The target is the flagellar protein FliS from Sphingomonadaceae.

Target sequence: MQPRTHPAIASQHYRMLELKSRVESASPHGLVGLLYEELIRSLDLVLHSVRKDHNLAGNSHVAKAVSIIVALEGSIDFDAGGDLAPTLARVYAACRKELNEAAKKNDEAKLTEVRDAISDIYYAWQALQPG

Starting nanobody, numbered sequentially along the chain: QVQLQESGGGLVQAGGSLRLSCTTSGFTFRSYVDSWFRQAPGEEREFVGAITSSGRITDYADSVKGRFTISRDNAKNTFYLQMNSLKTEDTAVYYCAREEYFLNRPVETVWGQGTQVTVSS

This is the structural model for those sequences.
Amino acid sequence: MQPRTHPAIASQHYRMLELKSRVESASPHGLVGLLYEELIRSLDLVLHSVRKDHNLAGNSHVAKAVSIIVALEGSIDFDAGGDLAPTLARVYAACRKELNEAAKKNDEAKLTEVRDAISDIYYAWQALQPG
Amino acid sequence: QVQLQESGGGLVQAGGSLRLSCTTSGFTFRSYVDSWFRQAPGEEREFVGAITSSGRITDYADSVKGRFTISRDNAKNTFYLQMNSLKTEDTAVYYCAREEYFLNRPVETVWGQGTQVTVSS
Repeated sequence: MQPRTHPAIASQHYRMLELKSRVESASPHGLVGLLYEELIRSLDLVLHSVRKDHNLAGNSHVAKAVSIIVALEGSIDFDAGGDLAPTLARVYAACRKELNEAAKKNDEAKLTEVRDAISDIYYAWQALQPG
Repeated sequence: QVQLQESGGGLVQAGGSLRLSCTTSGFTFRSYVDSWFRQAPGEEREFVGAITSSGRITDYADSVKGRFTISRDNAKNTFYLQMNSLKTEDTAVYYCAREEYFLNRPVETVWGQGTQVTVSS
């Protein structure tokens, strides 16, 4: 007799093991990349949820996305360049504020704007990597 | 090397409007965020607002929210500060800036030379 949930449990287990291994072996800039990948994944799941249920109250993907943005904010090197706070930190805070407001209103268009803004930042970095 | 040049400053009466432009030239492969700062005499330089390179996300200092709008026209390599409902306390030299970064690490900030905005009562 095979449990019906065994393949699903095994698949999620393998994903968690893969993420743990990538985190443990990642360089500092690779960890930022992992955060972006997980943020975009979470935002895509938020969009799926709002399209399907039109109700994001208590949604775990919203909570995860917010937590990742906070982690990105906290990982910025504030020791760089005098008294100017990194402008990027302000951009992340604006994204977090807009995500929370859009989720309260179940606003798919605003959620898409947030996801696209994050994607634009991340893929601009990818396009600049040496070939 | 990227260079920034402000324009559009001048004298305006309180309650009036003014639009500043920042023209960028040169080339970078880096990601960046563009911003406006201002400095009144005897004061520290103050953040006004920022815009992402795509224009999708903006942020503003509380003192200017609802009155100032940042926009960009990437075909013209220019970003703007539309200032409405101007007050005498908005009088300052306005600077545009570009912060270039690699992931979460600021690499370089390039500044314009500044343009004077004077708001008379």

All structures, and every gain, loss or lack of change in binding described here, are computed rather than measured.

## Mutant 1: positions 54, 56 and 57

The nanobody's CDR2 receives S54→N, R56→G and I57→Y. S54 hydrogen-bonds to target D120, R56 forms salt bridges with target E113, D116 and D120, and I57 rests against target C95 and A117. The set is predicted to impair binding, so the starting nanobody remains the parent sequence. No reliable complex emerges; lost charge pairing is one plausible cause.

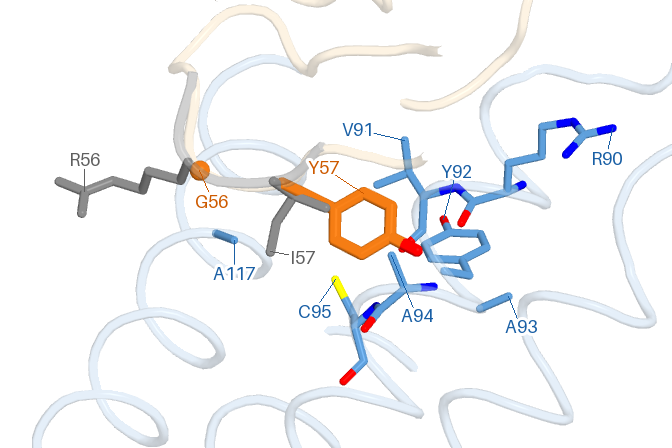
R56→G and I57→Y overlaid on the parent pose near target C95 and A117, with old side chains gray, new ones orange and target residues blue. The close-ups each come from a single predicted structure, whose polar contacts are dashed; the text counts only contacts that most of the models share.

## Mutant 2: positions 29, 102 and 103

F29→Y, F102→N and L103→I alter three hydrophobic contacts. F29 lies against target L128, while F102 and L103 share target H29 and W125, with L103 also reaching target V32. Binding is predicted to suffer. The mutant's placement is uncertain, though asparagine would presumably cover the target's rings less well than phenylalanine.

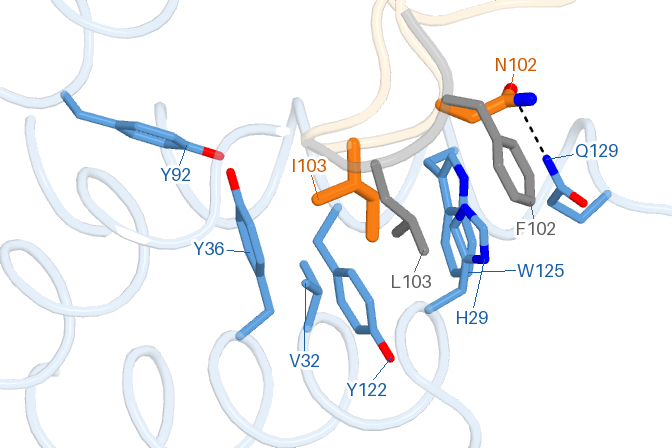
L103→I and F102→N beside target H29, V32 and W125.

## Mutant 3: position 59

D59→W replaces a small acidic residue that touches target A94. This replacement alone is predicted to impair binding severely. There is no dependable model of the new contacts, but an indole may be too large to fit against this helix.

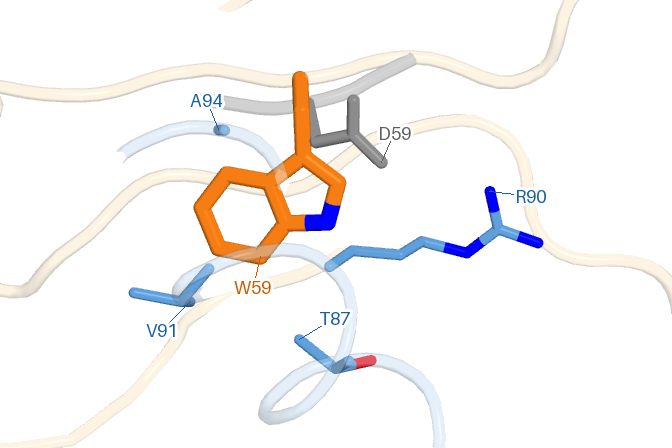
D59→W with target T87, R90, V91 and A94.

## Mutant 4: positions 56, 57 and 103

R56→G, I57→W and L103→P change the residues facing, respectively, the target's acidic patch, its C95 and A117, and its H29, V32 and W125. A large impairment of binding is predicted, and the bound arrangement is unresolved. Lost charge, added bulk and a constrained CDR3 backbone could each contribute.

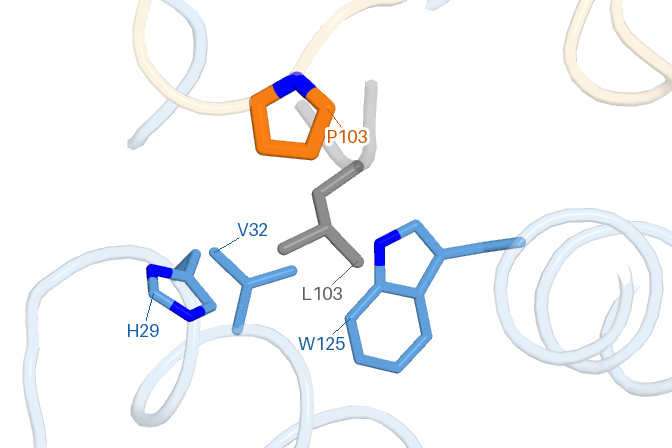
L103→P overlaid on the parent pose near target H29, V32 and W125.

## Mutant 5: positions 30, 54 and 57

R30→S accompanies S54→N and I57→Y. R30 only grazes target L128, whereas S54 bonds to target D120 and I57 meets target C95 and A117. Together they are predicted to impair binding greatly, leaving no trustworthy pose. The two replacements shared with mutant 1 come under suspicion, although neither is tested alone.

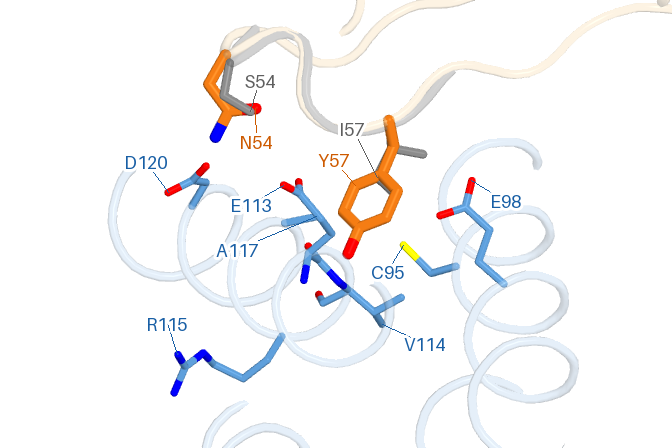
I57→Y and S54→N overlaid on the parent pose near target C95, A117 and D120.

## Mutant 6: position 57

I57→V trims one carbon from the side chain lying on target C95 and A117. Even this conservative replacement is predicted to impair binding. Valine's contacts cannot be assigned, but isoleucine's extra reach may be needed to meet these two small residues.

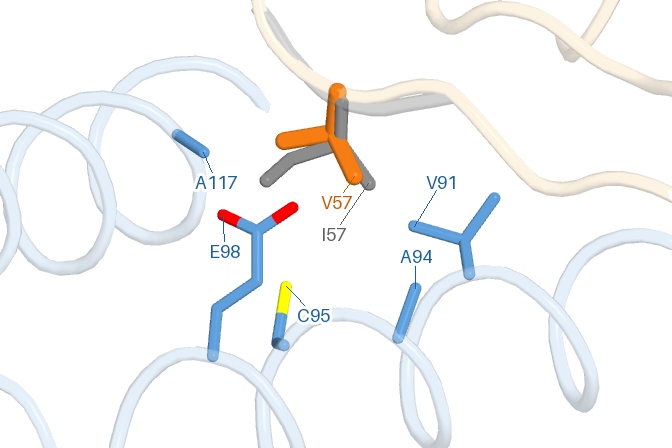
I57→V overlaid on the parent pose near target V91, C95 and A117.

## Mutant 7: positions 33, 56 and 99

This mutant combines V33→Q, R56→K and E99→Y. V33 contacts target T87 and V91, R56 pairs with the acidic patch, and E99 hydrogen-bonds to both backbone and side chain of target T87. Predicted binding is sharply impaired, with no credible complex. Disrupted recognition of target T87 is a reasonable guess, since two replacements converge there.

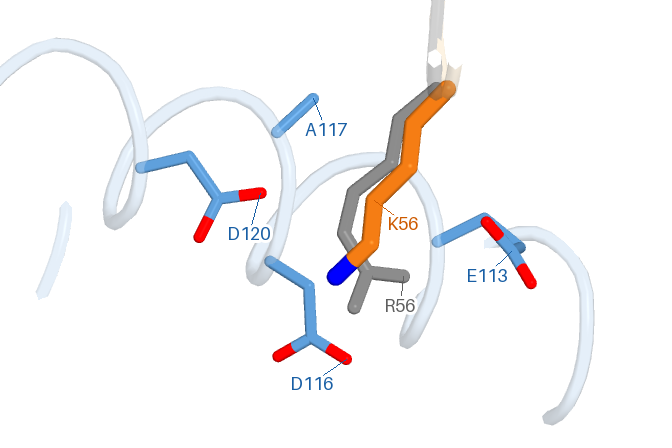
R56→K overlaid on the parent pose near target E113, D116 and D120.

## Mutant 8: position 104

N104→W replaces an asparagine that nestles against target V32, I76 and Y92 and hydrogen-bonds to target S75, Y92 and the L72 backbone. Tryptophan is predicted to impair binding heavily. Its position cannot be established, but the large ring probably neither fits this niche nor reproduces an amide's ability to both donate and accept hydrogen bonds.

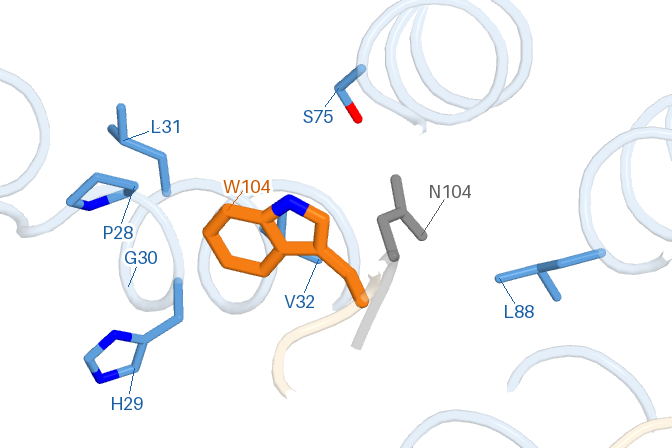
N104→W overlaid on the parent pose near target H29, V32 and S75.

## Mutant 9: positions 29, 31 and 54

F29→G, S31→P and S54→A are made together. F29 contacts target L128, S31 skims target I121, W125 and L128, and S54 bonds to target D120. The combination is predicted to improve binding greatly and becomes the parent sequence.

P31 now sits against target A124 and W125, while G29 and A54 make only marginal contact. Better nonpolar packing at position 31 may outweigh the lost interactions, but no single replacement can be credited.

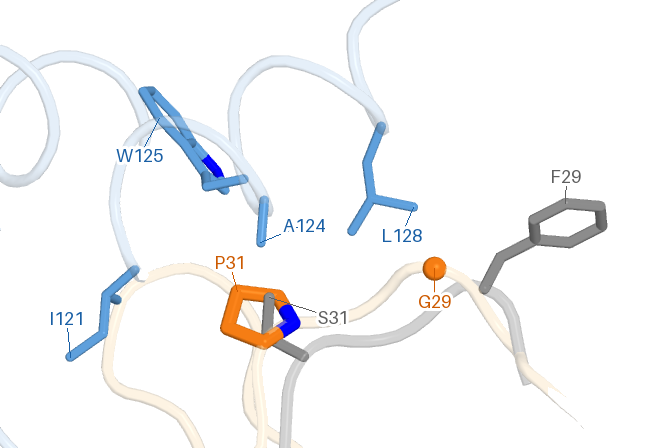
S31→P and F29→G beside target I121, A124, W125 and L128.

## Mutant 10: positions 30, 59 and 104

The new parent sequence receives R30→L, D59→S and N104→S. In this parent, R30 leans on target L128, D59 forms a salt bridge with target R90, and N104 adds a backbone bond with target D77 to its network. The replacements are predicted to impair binding.

L30 finds no lasting partner, S59 touches target R90 without pairing charges, and S104 keeps only the bond to target Y92. Nanobody P31 also loses target W125. The thinner polar network is a likely cause.

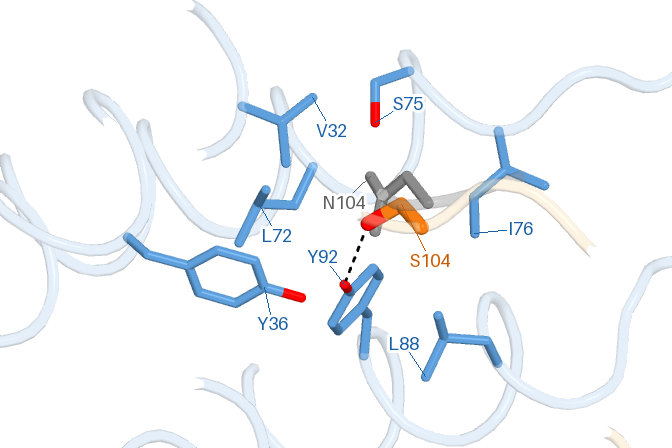
N104→S among target V32, L72, S75, I76 and Y92.

## Mutant 11: positions 33, 101 and 104

V33→Y, Y101→L and N104→Y span CDR1 and CDR3. V33 meets target T87 and V91, Y101 lies on target L88 and bonds to its backbone, and N104 occupies the niche by target S75 and Y92. The prediction is a severe impairment of binding, without a settled pose. Crowding by the new tyrosines and lost hydrogen bonds are both possible.

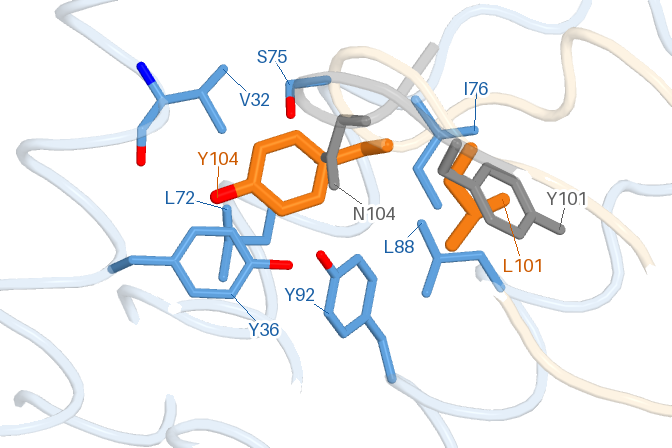
N104→Y and Y101→L overlaid on the parent pose near target S75, L88 and Y92.

## Mutant 12: position 103

L103→G removes the side chain touching target H29, V32 and W125. Binding is predicted to improve, and the glycine is carried forward.

G103 itself hardly meets the target. Nanobody P31, A54 and Y101 gain contact with target L128, D120 and P86, respectively, although nanobody F102 leaves target W125. The benefit seems indirect, perhaps because glycine lets the loops settle differently.

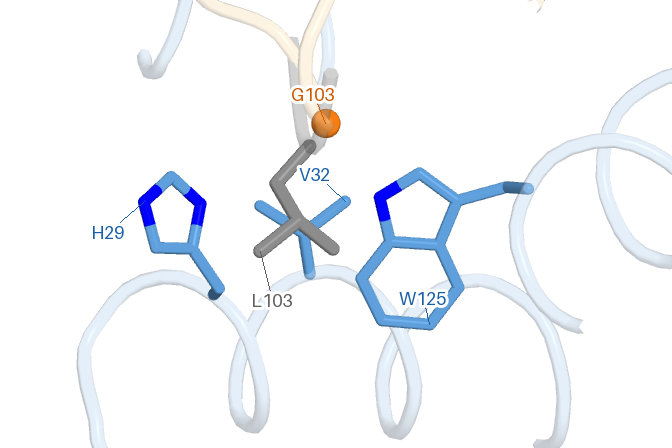
L103→G beside target H29, V32 and W125.

## Mutant 13: position 31

P31→Y exchanges the proline resting on target A124, W125 and L128 for an aromatic residue. This is predicted to improve binding, and the mutant becomes the parent sequence.

Y31 lies across target D120, I121 and A124, where its broad ring probably covers the helix better. Nanobody R56 gains a salt bridge to target E113, F102 returns to target W125, and N104 bonds to target Y36. Nanobody A54 and P106 give up contacts with target D120 and A80.

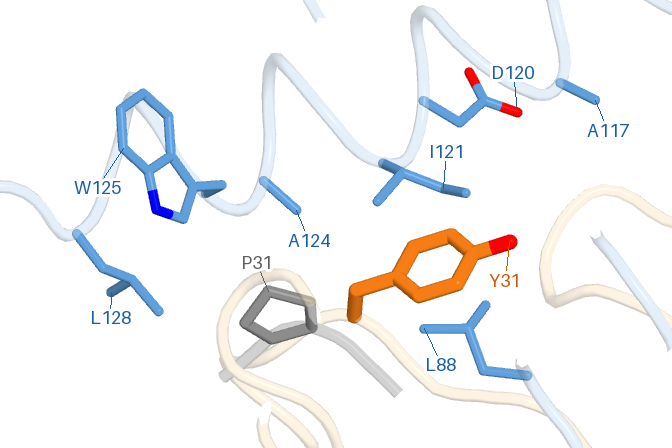
P31→Y with target D120, I121, A124, W125 and L128.

## Mutant 14: positions 35, 56 and 99

The replacements are S35→T, R56→K and E99→S. S35 brushes target T87, E99 hydrogen-bonds to it, and R56 bridges target E113, D116 and D120. They are predicted to impair binding strongly.

T35 remains peripheral, K56 retains a salt bridge only to target D120, and S99 loses the bonds to target T87. Nanobody Y101 and P106 shift from target P86 to L84. The losses at 56 and 99 probably matter most, though their shares cannot be separated.

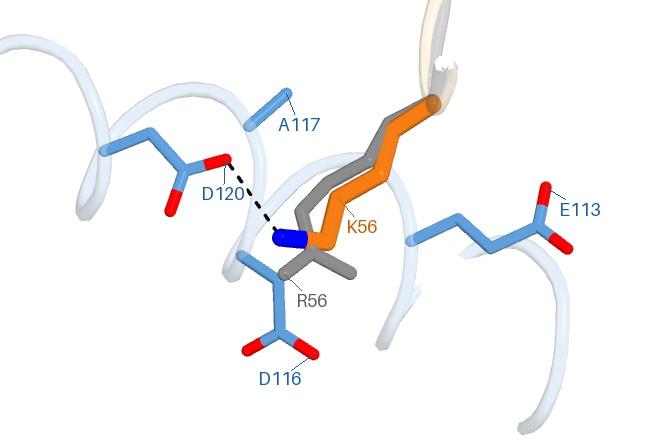
R56→K facing target E113, D116, A117 and D120.

## Mutant 15: positions 33, 57 and 104

V33→G, I57→Y and N104→W affect all three CDRs. V33 and I57 both contact target V91, and N104 bonds to target Y36, L72, S75 and Y92. Binding is predicted to be greatly impaired, and the complex is poorly defined. The tryptophan alone may suffice, judging from mutant 8.

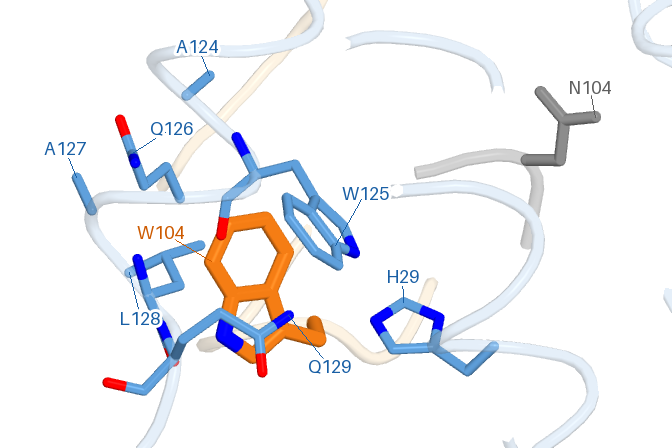
N104→W overlaid on the parent pose, with target H29, W125 and L128.

## Mutant 16: position 101

Y101→F deletes the hydroxyl of a tyrosine that lies against target P86 and L88 and hydrogen-bonds to the backbone of target T87 and L88. Removing this one group is predicted to impair binding severely.

F101 keeps the packing but loses the bonds, while nanobody E99 and F102 lose packing against target T87 and W125. The hydroxyl therefore appears to anchor CDR3 to the target backbone.

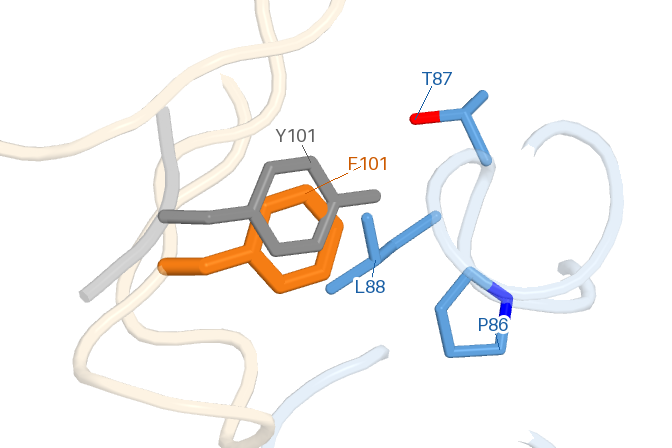
Y101→F beside target P86, T87 and L88.

## Mutant 17: position 101

Y101→L removes both the ring and the hydroxyl that engage target P86, T87 and L88. Again, a large impairment of binding is predicted.

L101 touches only target L88, and the nanobody shifts. Despite some new packing, its D59 loses the salt bridge to target R90, and its N104 loses target V32 and Y36. As with phenylalanine, hydrophobic contact seems unable to substitute for the hydrogen bonds.

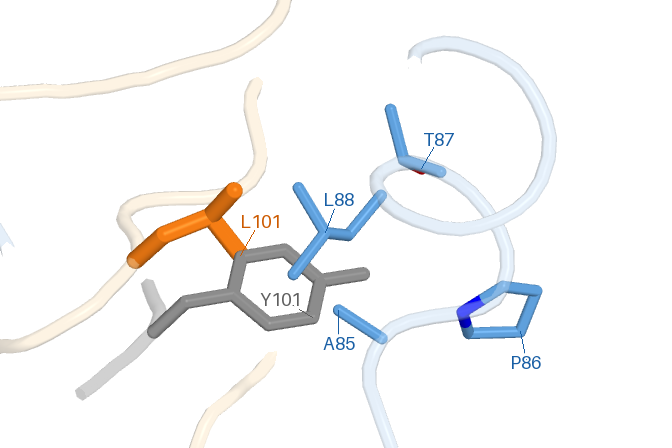
Y101→L near target A85, P86, T87 and L88.

## Mutant 18: position 31

Y31→L puts an aliphatic side chain where tyrosine spans target D120, I121 and A124. Leucine is predicted to impair binding, so tyrosine stays.

L31 reaches only target I121. Some packing appears elsewhere, but nanobody R56 loses its bridges to target E113 and D116, and F102 loses target W125. The wider ring may both cover more helix and help position nearby residues.

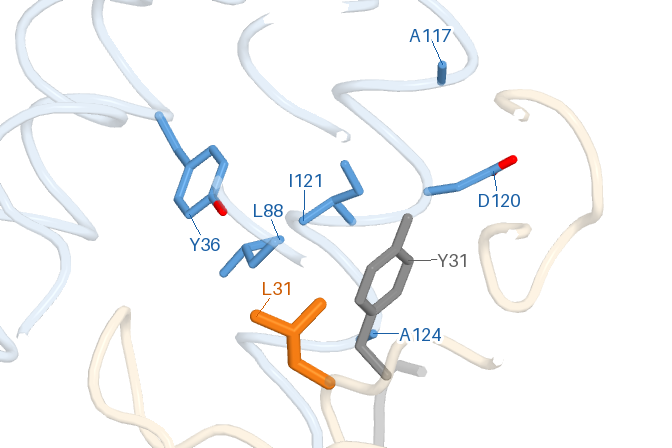
Y31→L with target D120, I121 and A124.

## What FliS wants from a binder

The best design carries F29→G, S31→Y, S54→A and L103→G. It has a confidently modelled interface and is predicted to bind far better than the starting nanobody.

Final sequence: QVQLQESGGGLVQAGGSLRLSCTTSGFTGRYYVDSWFRQAPGEEREFVGAITSAGRITDYADSVKGRFTISRDNAKNTFYLQMNSLKTEDTAVYYCAREEYFGNRPVETVWGQGTQVTVSS

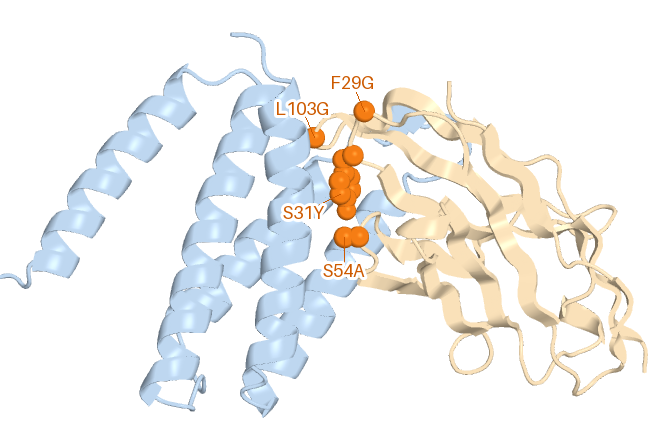
The final complex, with FliS pale blue, the nanobody pale orange and side chains that differ from the start as orange spheres.

The predictions favor precisely placed polar groups in the nanobody. Position 101 calls for tyrosine, bonded to the backbone of target T87 and L88, and position 104 for a compact amide among target Y36, L72, S75 and Y92. Arginine at 56 suits the target's acidic E113, D116 and D120, and glutamate at 99 suits target T87, although both are tested only in combinations. Aspartate at 59 pairs with target R90.

Around these, the models prefer tyrosine at 31 across target I121 and A124, isoleucine at 57 against target C95 and A117, and glycine over leucine at 103. Nanobody V33, T52, F102 and P106, with framework F37, F47 and W111, supply further packing.

The predictions argue against tryptophan at 59 or 104, shortening I57 and removing the hydroxyl of Y101. Aromatic residues at 57 also look unfavorable, though that evidence comes only from mutants with several replacements.